Scientist: A target methionine, flanked by arginines, lies beneath both helices of a 64-residue minibinder. The target is a DUF4168 domain-containing protein from Hymenobacteraceae.

Target sequence: MMNTLLKNLLICAGLLLTLAAQGQDLKNNPRLQERLLQVKLREIQKTLMLSDDKMKALTPIYKRYDNEITTIHKNRQVKGQGTNINNLTSEEADKLVVQQLDNAVKMSTVRKNYYSEFKTVLTPQQVMAMFRAEAQIRRRVMMEMRRRLENRTK

Starting binder: MDSDSDFNELIDLLLEFIEKEERRARKRRKSGSKDDREKLRRDAFRLIDFFWPWLFADDDDWDF

This is the structural model for those sequences.
């Protein structure tokens, strides 16, 4: 009898910790990051029509690049949900403006630094197409997510 | 033809996360099932938008 109450409390505590960890870990979820990387690599090979040998040469360079880009995005501070400018103090708004500008500089610096490495495998036109393919993946994922969520609502 | 398997797995993982967040949000909102459904749908789309920059390095400057 007494052990049943303690057992139920431990189960509830374990469940709450699991849900909090999953909510906190989405930003750092290695399964999502690995699947996204594989989607990016496959789309790049397909869109640029790269041979398997060329893709084998590109992949280690792209993985290092992708890791640095992802790290910059993970380190962005999110001040909560949506942004209502009218709810920000001047200090909060200043921090967010500076953070956004700093992230843009970091992103451009990483892309410029890796462009030299990408050129060992790709032409400049292919590097352009590669960056465009990344943006197209975003649109495809958003459209498919919206479609599936709307179908589930009905 | 089979190139979409990684894409579908990515979508499934994102949907799994959204489902978990919808269940968590439903527990916090206990009343009004009709209004709660519409709110949960809007919250699911907002969750996609919220996590998007972290997942995809949201950079649209390459659409010349």
């Amino acid at each position: 009898m007494m052990n049943t109450l303690l057992k139920n409390l431990l189960i509830c505590a374990g469940l709450l910790l699991t849900l909090a960890a999953q909510g906190q870990d989405l930003k750092n979820n290695p399964r999502l990051q690995e699947r996204l990387l594989q989607v990016k690599l496959r789309e790049i090979q397909k869109t640029l029509m790269l041979s398997d040998d060329k893709m084998k040469a590109l992949t280690p360079i792209y993985k290092r690049y992708d890791n640095e880009i992802t790290t910059i995005h993970k380190n962005r501070q999110v001040k909560g949900q949506g942004t209502n400018i009218n709810n920000l103090t001047s200090e909060e708004a200043d921090k967010l403006v500076v953070q956004q500008l700093d992230n843009a500089v970091k992103m451009s610096t990483v892309r410029k630094n890796y462009y030299s490495e990408f050129k060992t495998v790709l032409t400049p036109q292919q590097v352009m197409a590669m960056f465009r393919a990344e943006a197209q993946i975003r649109r495809r994922v958003m459209m498919e997510m919206r479609r599936r969520l709307e179908n589930r609502t009905k | 033809m089979d190139s979409d398997s990684d894409f579908n797995e990515l979508i499934d993982l994102l949907l799994e996360f959204i489902e978990k967040e919808e269940r968590r949000a439903r527990k916090r909102r206990k009343s009004g099932s009709k209004d709660d459904r519409e709110k949960l749908r809007r919250d699911a789309f907002r969750l996609i938008d919220f996590f998007w920059p972290w997942l995809f390095a949201d950079d649209d400057d390459w659409d010349f």

Colleague: That is target M145. All structures and binding outcomes here are computed from modeled complexes, not measured. Each mutant is compared with the reference, the best design so far.

Scientist: Binder F7 rests on target V39, R140, V141 and E144, while R24, A44 and R46 lack steady contacts. Do F7H, R24I, A44M and R46E together compromise recognition?

Colleague: Yes, predicted recognition suffers, and no reliable pose emerges. Histidine may suit those valines poorly, but any of the substitutions could contribute.

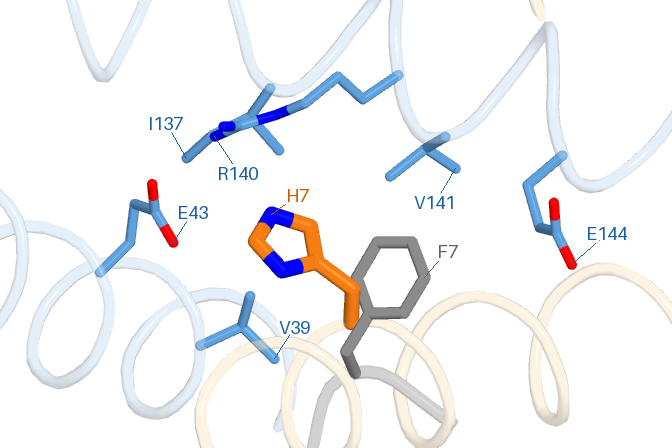
F7H near target V39, R140 and V141, with the old side chain gray, the new orange and target residues blue. Only one of the repeated predictions is pictured each time, with dashes for its possible hydrogen bonds; only those that persist from model to model count as bonds in the text.

Scientist: Binder I48 touches target M142 and M145. Suppose I48F is introduced. What happens to binding?

Colleague: It is predicted to improve. Phenylalanine keeps both methionines and reaches target L149, probably covering this nonpolar patch more fully. This mutant becomes the reference.

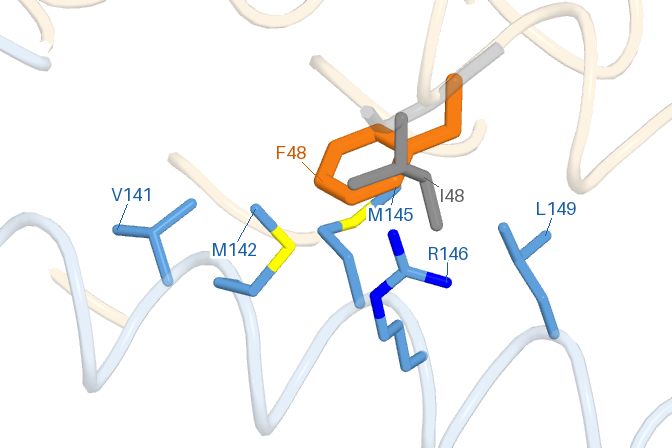
I48F beside target M142, M145 and L149.

Scientist: Binder I11 lies against target V141, E144, M145 and R148. Is I11Y bad news?

Colleague: Neither good nor bad, in the predictions. Tyrosine meets the same residues, suggesting room for a ring but little reward. The reference stands.

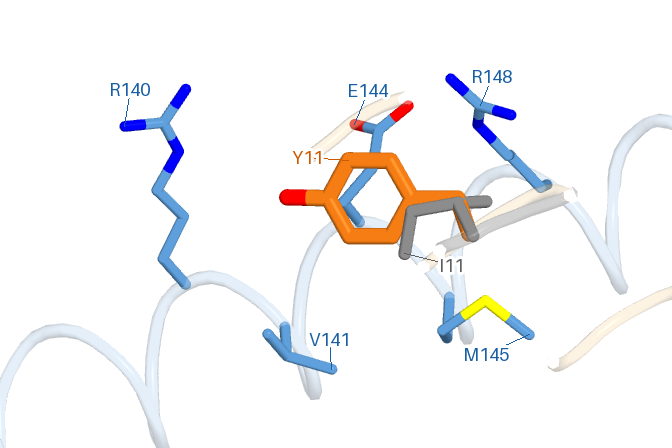
I11Y with target V141, E144, M145 and R148.

Scientist: Binder L10 touches target L32, L36 and V39, and F56 touches target L36, R138, V141 and H73. Binder D59 pairs with target R111, and F64 meets target M128. With L10Y, F56D, D59I and F64L, is the binder less sticky?

Colleague: Yes, far less by prediction, with no dependable pose. Crowding at position 10, charge against nonpolar surface at 56 and a lost salt bridge are all plausible causes.

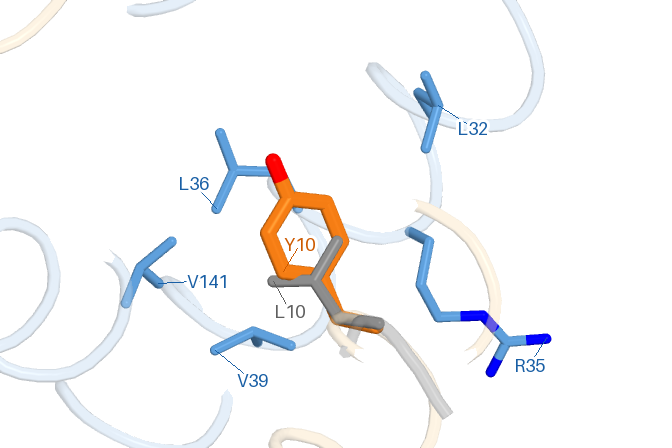
L10Y among target L32, L36 and V39.

Scientist: Binder L14 contacts target L32 and M145, F17 contacts target L26, P53 grazes target H73, and W62 meets target F131. How does a mutant with L14W, F17R, P53A and W62Y compare?

Colleague: Its predicted affinity falls short of the reference. Binder W14 adds target V141, R17 pairs with target D25, A53 hydrogen-bonds to target R76, and Y62 adds target R111. Losing the ring on target L26, and binder F56's hold on target H73 and V141, may outweigh these gains.

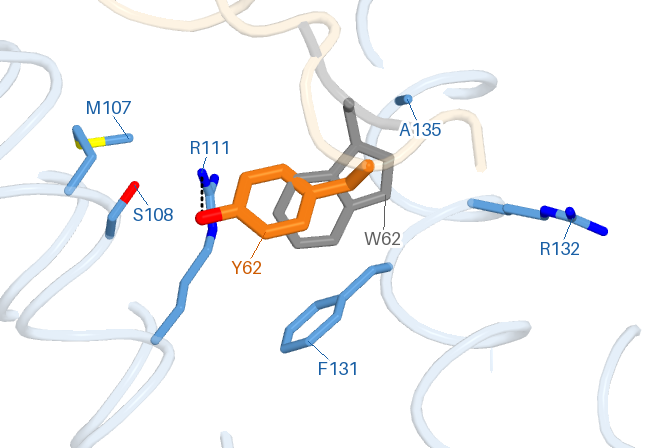
W62Y near target R111 and F131.

Scientist: Binder E22 pairs with target R152, R41 skims that same helix, F51 touches target L26, and A57 touches target H73. Do E22H, R41S, F51M and A57E compromise recognition?

Colleague: Yes, modeled recognition declines, and the pose shifts. Binder E57 forms salt bridges with target R111 and R138, but H22 loses its partner and M51 only brushes target L26. The new charge pairs apparently cannot compensate.

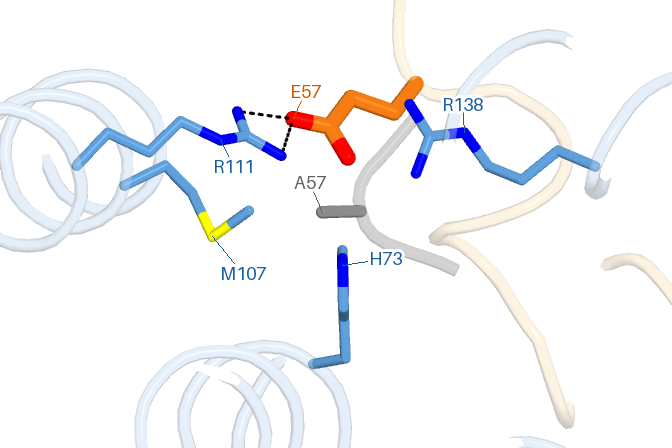
A57E with target H73, M107, R111 and R138, the old binder overlaid on the new pose.

Scientist: Binder N8 hardly reaches target R148. What would N8Q do?

Colleague: Little change in binding is expected. The longer glutamine hydrogen-bonds to that arginine, perhaps gaining little because water competes for such bonds. The reference stays.

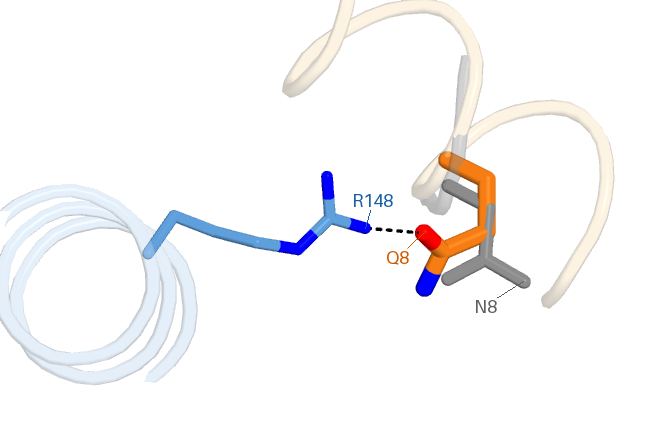
N8Q beside target R148.

Scientist: Binder W54 rests on target G23 and K27. Is W54L bad news?

Colleague: No, predicted binding is about the same. Leucine keeps both and adds target V78, so the large ring seems dispensable here. It is not carried forward.

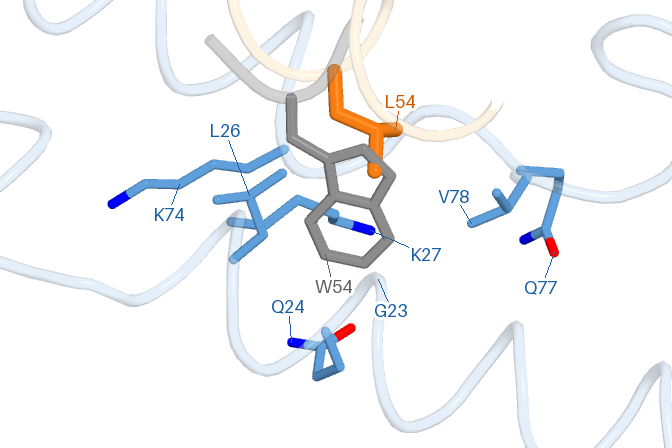
W54L near target G23, K27 and V78.

Scientist: Binder D6 pairs with target R35 and R42, I11 lies by target M145, E21 grazes target Q22, and A57 touches target H73. With D6E, I11Y, E21Q and A57G, is the binder less sticky?

Colleague: No, it is predicted to be stickier, and becomes the reference. Binder E6 keeps the salt bridge to target R35 and reaches target V39, Q21 settles against target Q22, and G57's backbone hydrogen-bonds to target R138, perhaps helped by glycine's flexibility. Y11 keeps the old contacts and changed little alone, so the gain probably involves the others.

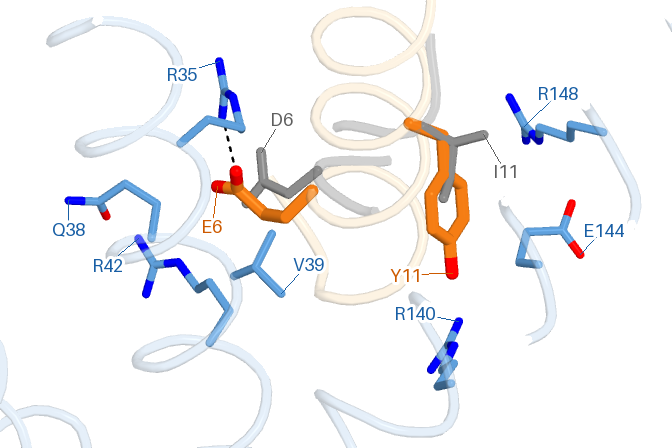
I11Y and D6E with target R35, V39, R42, E144 and R148.

Scientist: Binder F56 contacts target L36, R138 and V141, and its backbone bonds to target H73. How does F56V compare?

Colleague: It closely matches the reference in predicted affinity and is not kept. Valine retains target H73 and R138 but loses the rest. New polar contacts from binder W52, W54 and D60 may offset that.

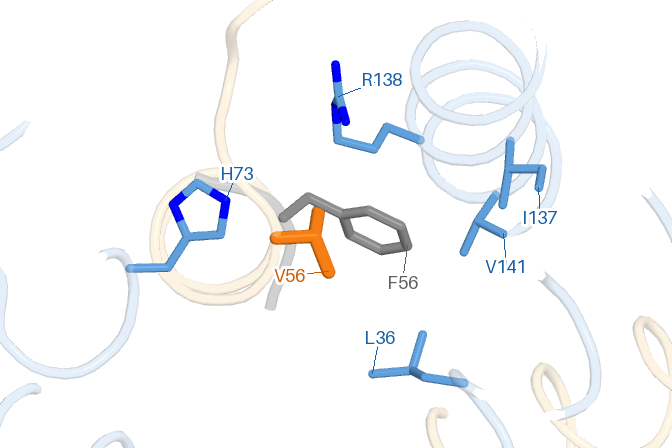
F56V near target L36, H73, R138 and V141.

Scientist: Binder E19 only brushes target R152. Does E19D compromise recognition?

Colleague: No, predicted recognition is essentially unaffected. Aspartate stays equally marginal, so there is probably little to lose. The reference holds.

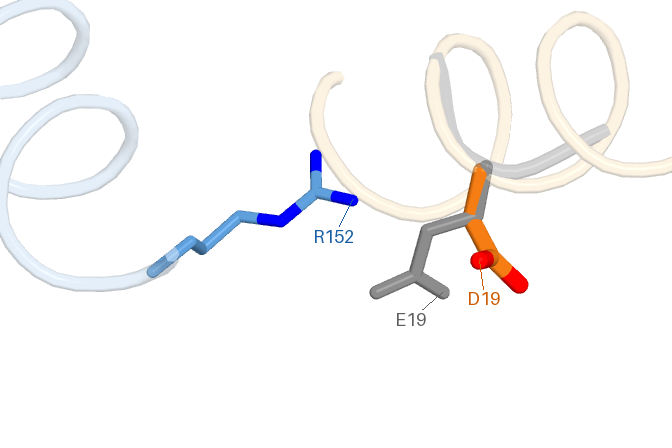
E19D beside target R152.

Scientist: Binder F45 lies on target R146, L149 and E150. Suppose it becomes leucine, F45L?

Colleague: Binding is expected to change little, leaving the reference in place. Leucine covers the same residues, suggesting that nonpolar bulk suffices without a ring.

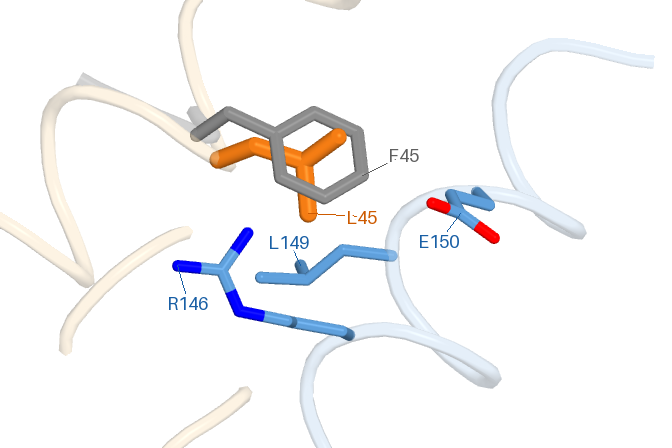
F45L against target R146, L149 and E150.

Scientist: Binder F7 and L10 share target V39 and V141, N8 bonds to target R148, and E9 pairs with target R35. Are F7G, N8I, E9I and L10F bad news?

Colleague: Yes, predicted binding is far worse, without a credible pose. Glycine removes a large anchor and can destabilize a helix, the isoleucines cannot make those polar bonds, and phenylalanine may crowd its slot. Their shares cannot be separated.

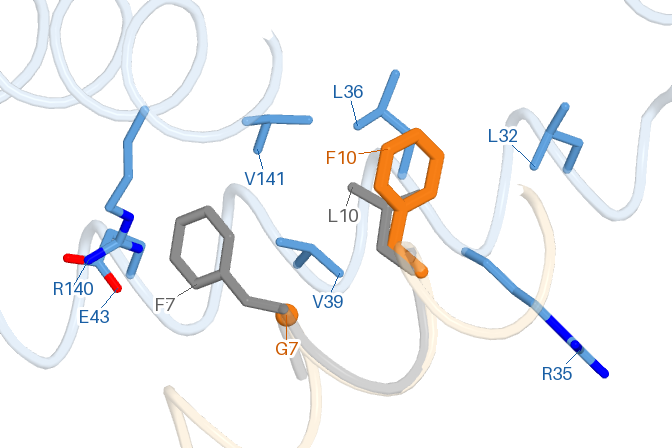
L10F and F7G among target R35, L36, V39 and V141.

Scientist: Binder F45 covers target L149, L55 touches target L26 and L32, and D58 skims target R76, Q100 and R138. With F45L, L55Y and D58N, is the binder less sticky?

Colleague: No, it is predicted to be much stickier, and becomes the reference. Binder Y55 hydrogen-bonds to the backbone of target L26, K27 and N29 while extending its packing to target Q33 and K74. Binder N58 bonds to target Q81, and L45 keeps the old contacts. F45L alone was neutral, and tyrosine's combination of ring and hydroxyl is an attractive explanation, though N58 may contribute.

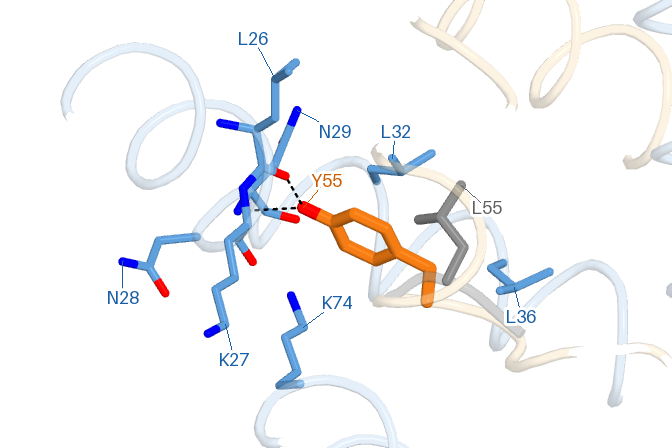
L55Y with target L26, K27, N29, L32 and K74.

Scientist: Binder L13 touches target R31, L32 and R35, L40 grazes target R152, and W52 contacts target L36, V141 and M142. How do L13D, L40K and W52F compare?

Colleague: They fall short of the reference in predicted affinity. Binder D13 trades its packing for a salt bridge to target R35, K40 puts positive charge near target R152, and F52 keeps target M142 and meets R138 but loses L36 and V141. Reduced nonpolar contact and repulsion could both matter.

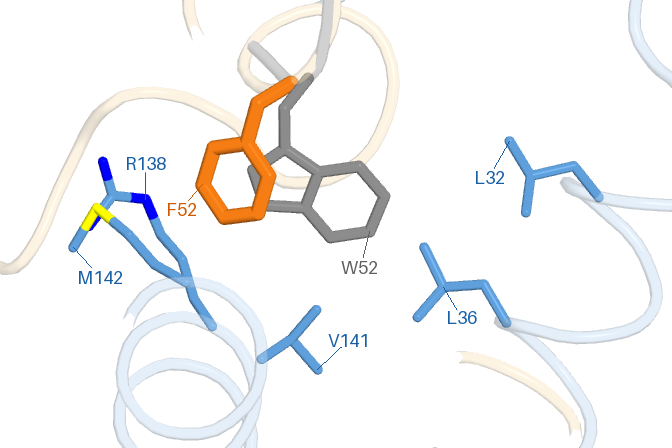
W52F near target L36, R138, V141 and M142.

Scientist: Binder E22 pairs with target R152, D61 pairs with target R76, R28 has no steady partner, and Y55 bonds to the backbone around target K27. Do E22K, R28L, Y55H and D61E compromise recognition?

Colleague: Yes, severely, in the predictions. Binder H55 loses those backbone bonds and only brushes the target, and K22 loses its salt bridge. Binder E61 switches to target R111, while L28 grazes target L15 and T18. The losses at 55 and 22 are the likeliest causes.

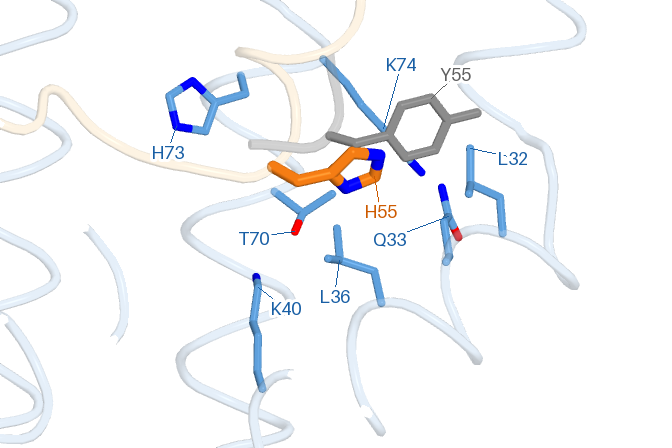
Y55H near target Q33, L36 and H73.

Scientist: Which design comes out best?

Colleague: The one carrying D6E, I11Y, E21Q, F45L, I48F, L55Y, A57G and D58N, predicted to bind far better than the start.

Final binder: MDSDSEFNELYDLLLEFIEKQERRARKRRKSGSKDDREKLRRDALRLFDFFWPWYFGNDDDWDF

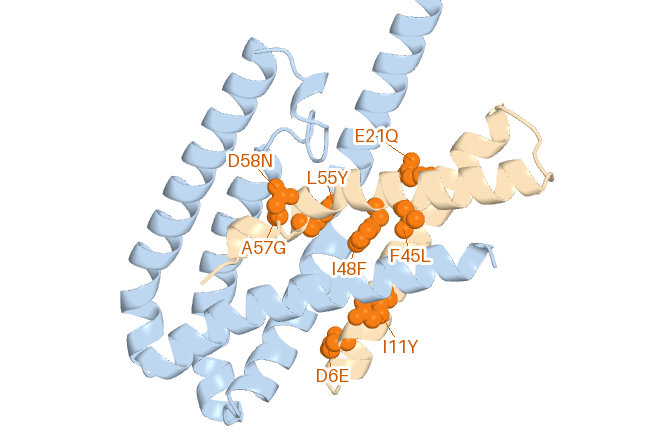
The final complex, with the target pale blue, the binder pale orange and side chains that differ from the start as orange spheres.

Scientist: What does this target want from a binder?

Colleague: The predictions favor nonpolar coverage ringed by acidic side chains. Phenylalanine at binder 48, over target M142, M145 and L149, is the one gain isolated by a single substitution. The best design also has F7, L10, L13, L14 and W52 on the nonpolar surface around target L32, L36, V39 and V141, and tyrosine at 55 bonding to target backbone. Binder E9, D12, E22 and D59 pair with target arginines, while positions 8, 11, 19, 45, 54 and 56 tolerate the single substitutions tried.

The evidence on what to avoid comes from combined substitutions, so it is less certain. It argues against removing the phenyl ring at binder 7, putting rings at 10, charging 13 or 56, replacing tyrosine 55 with histidine, and placing positive charge near target R152.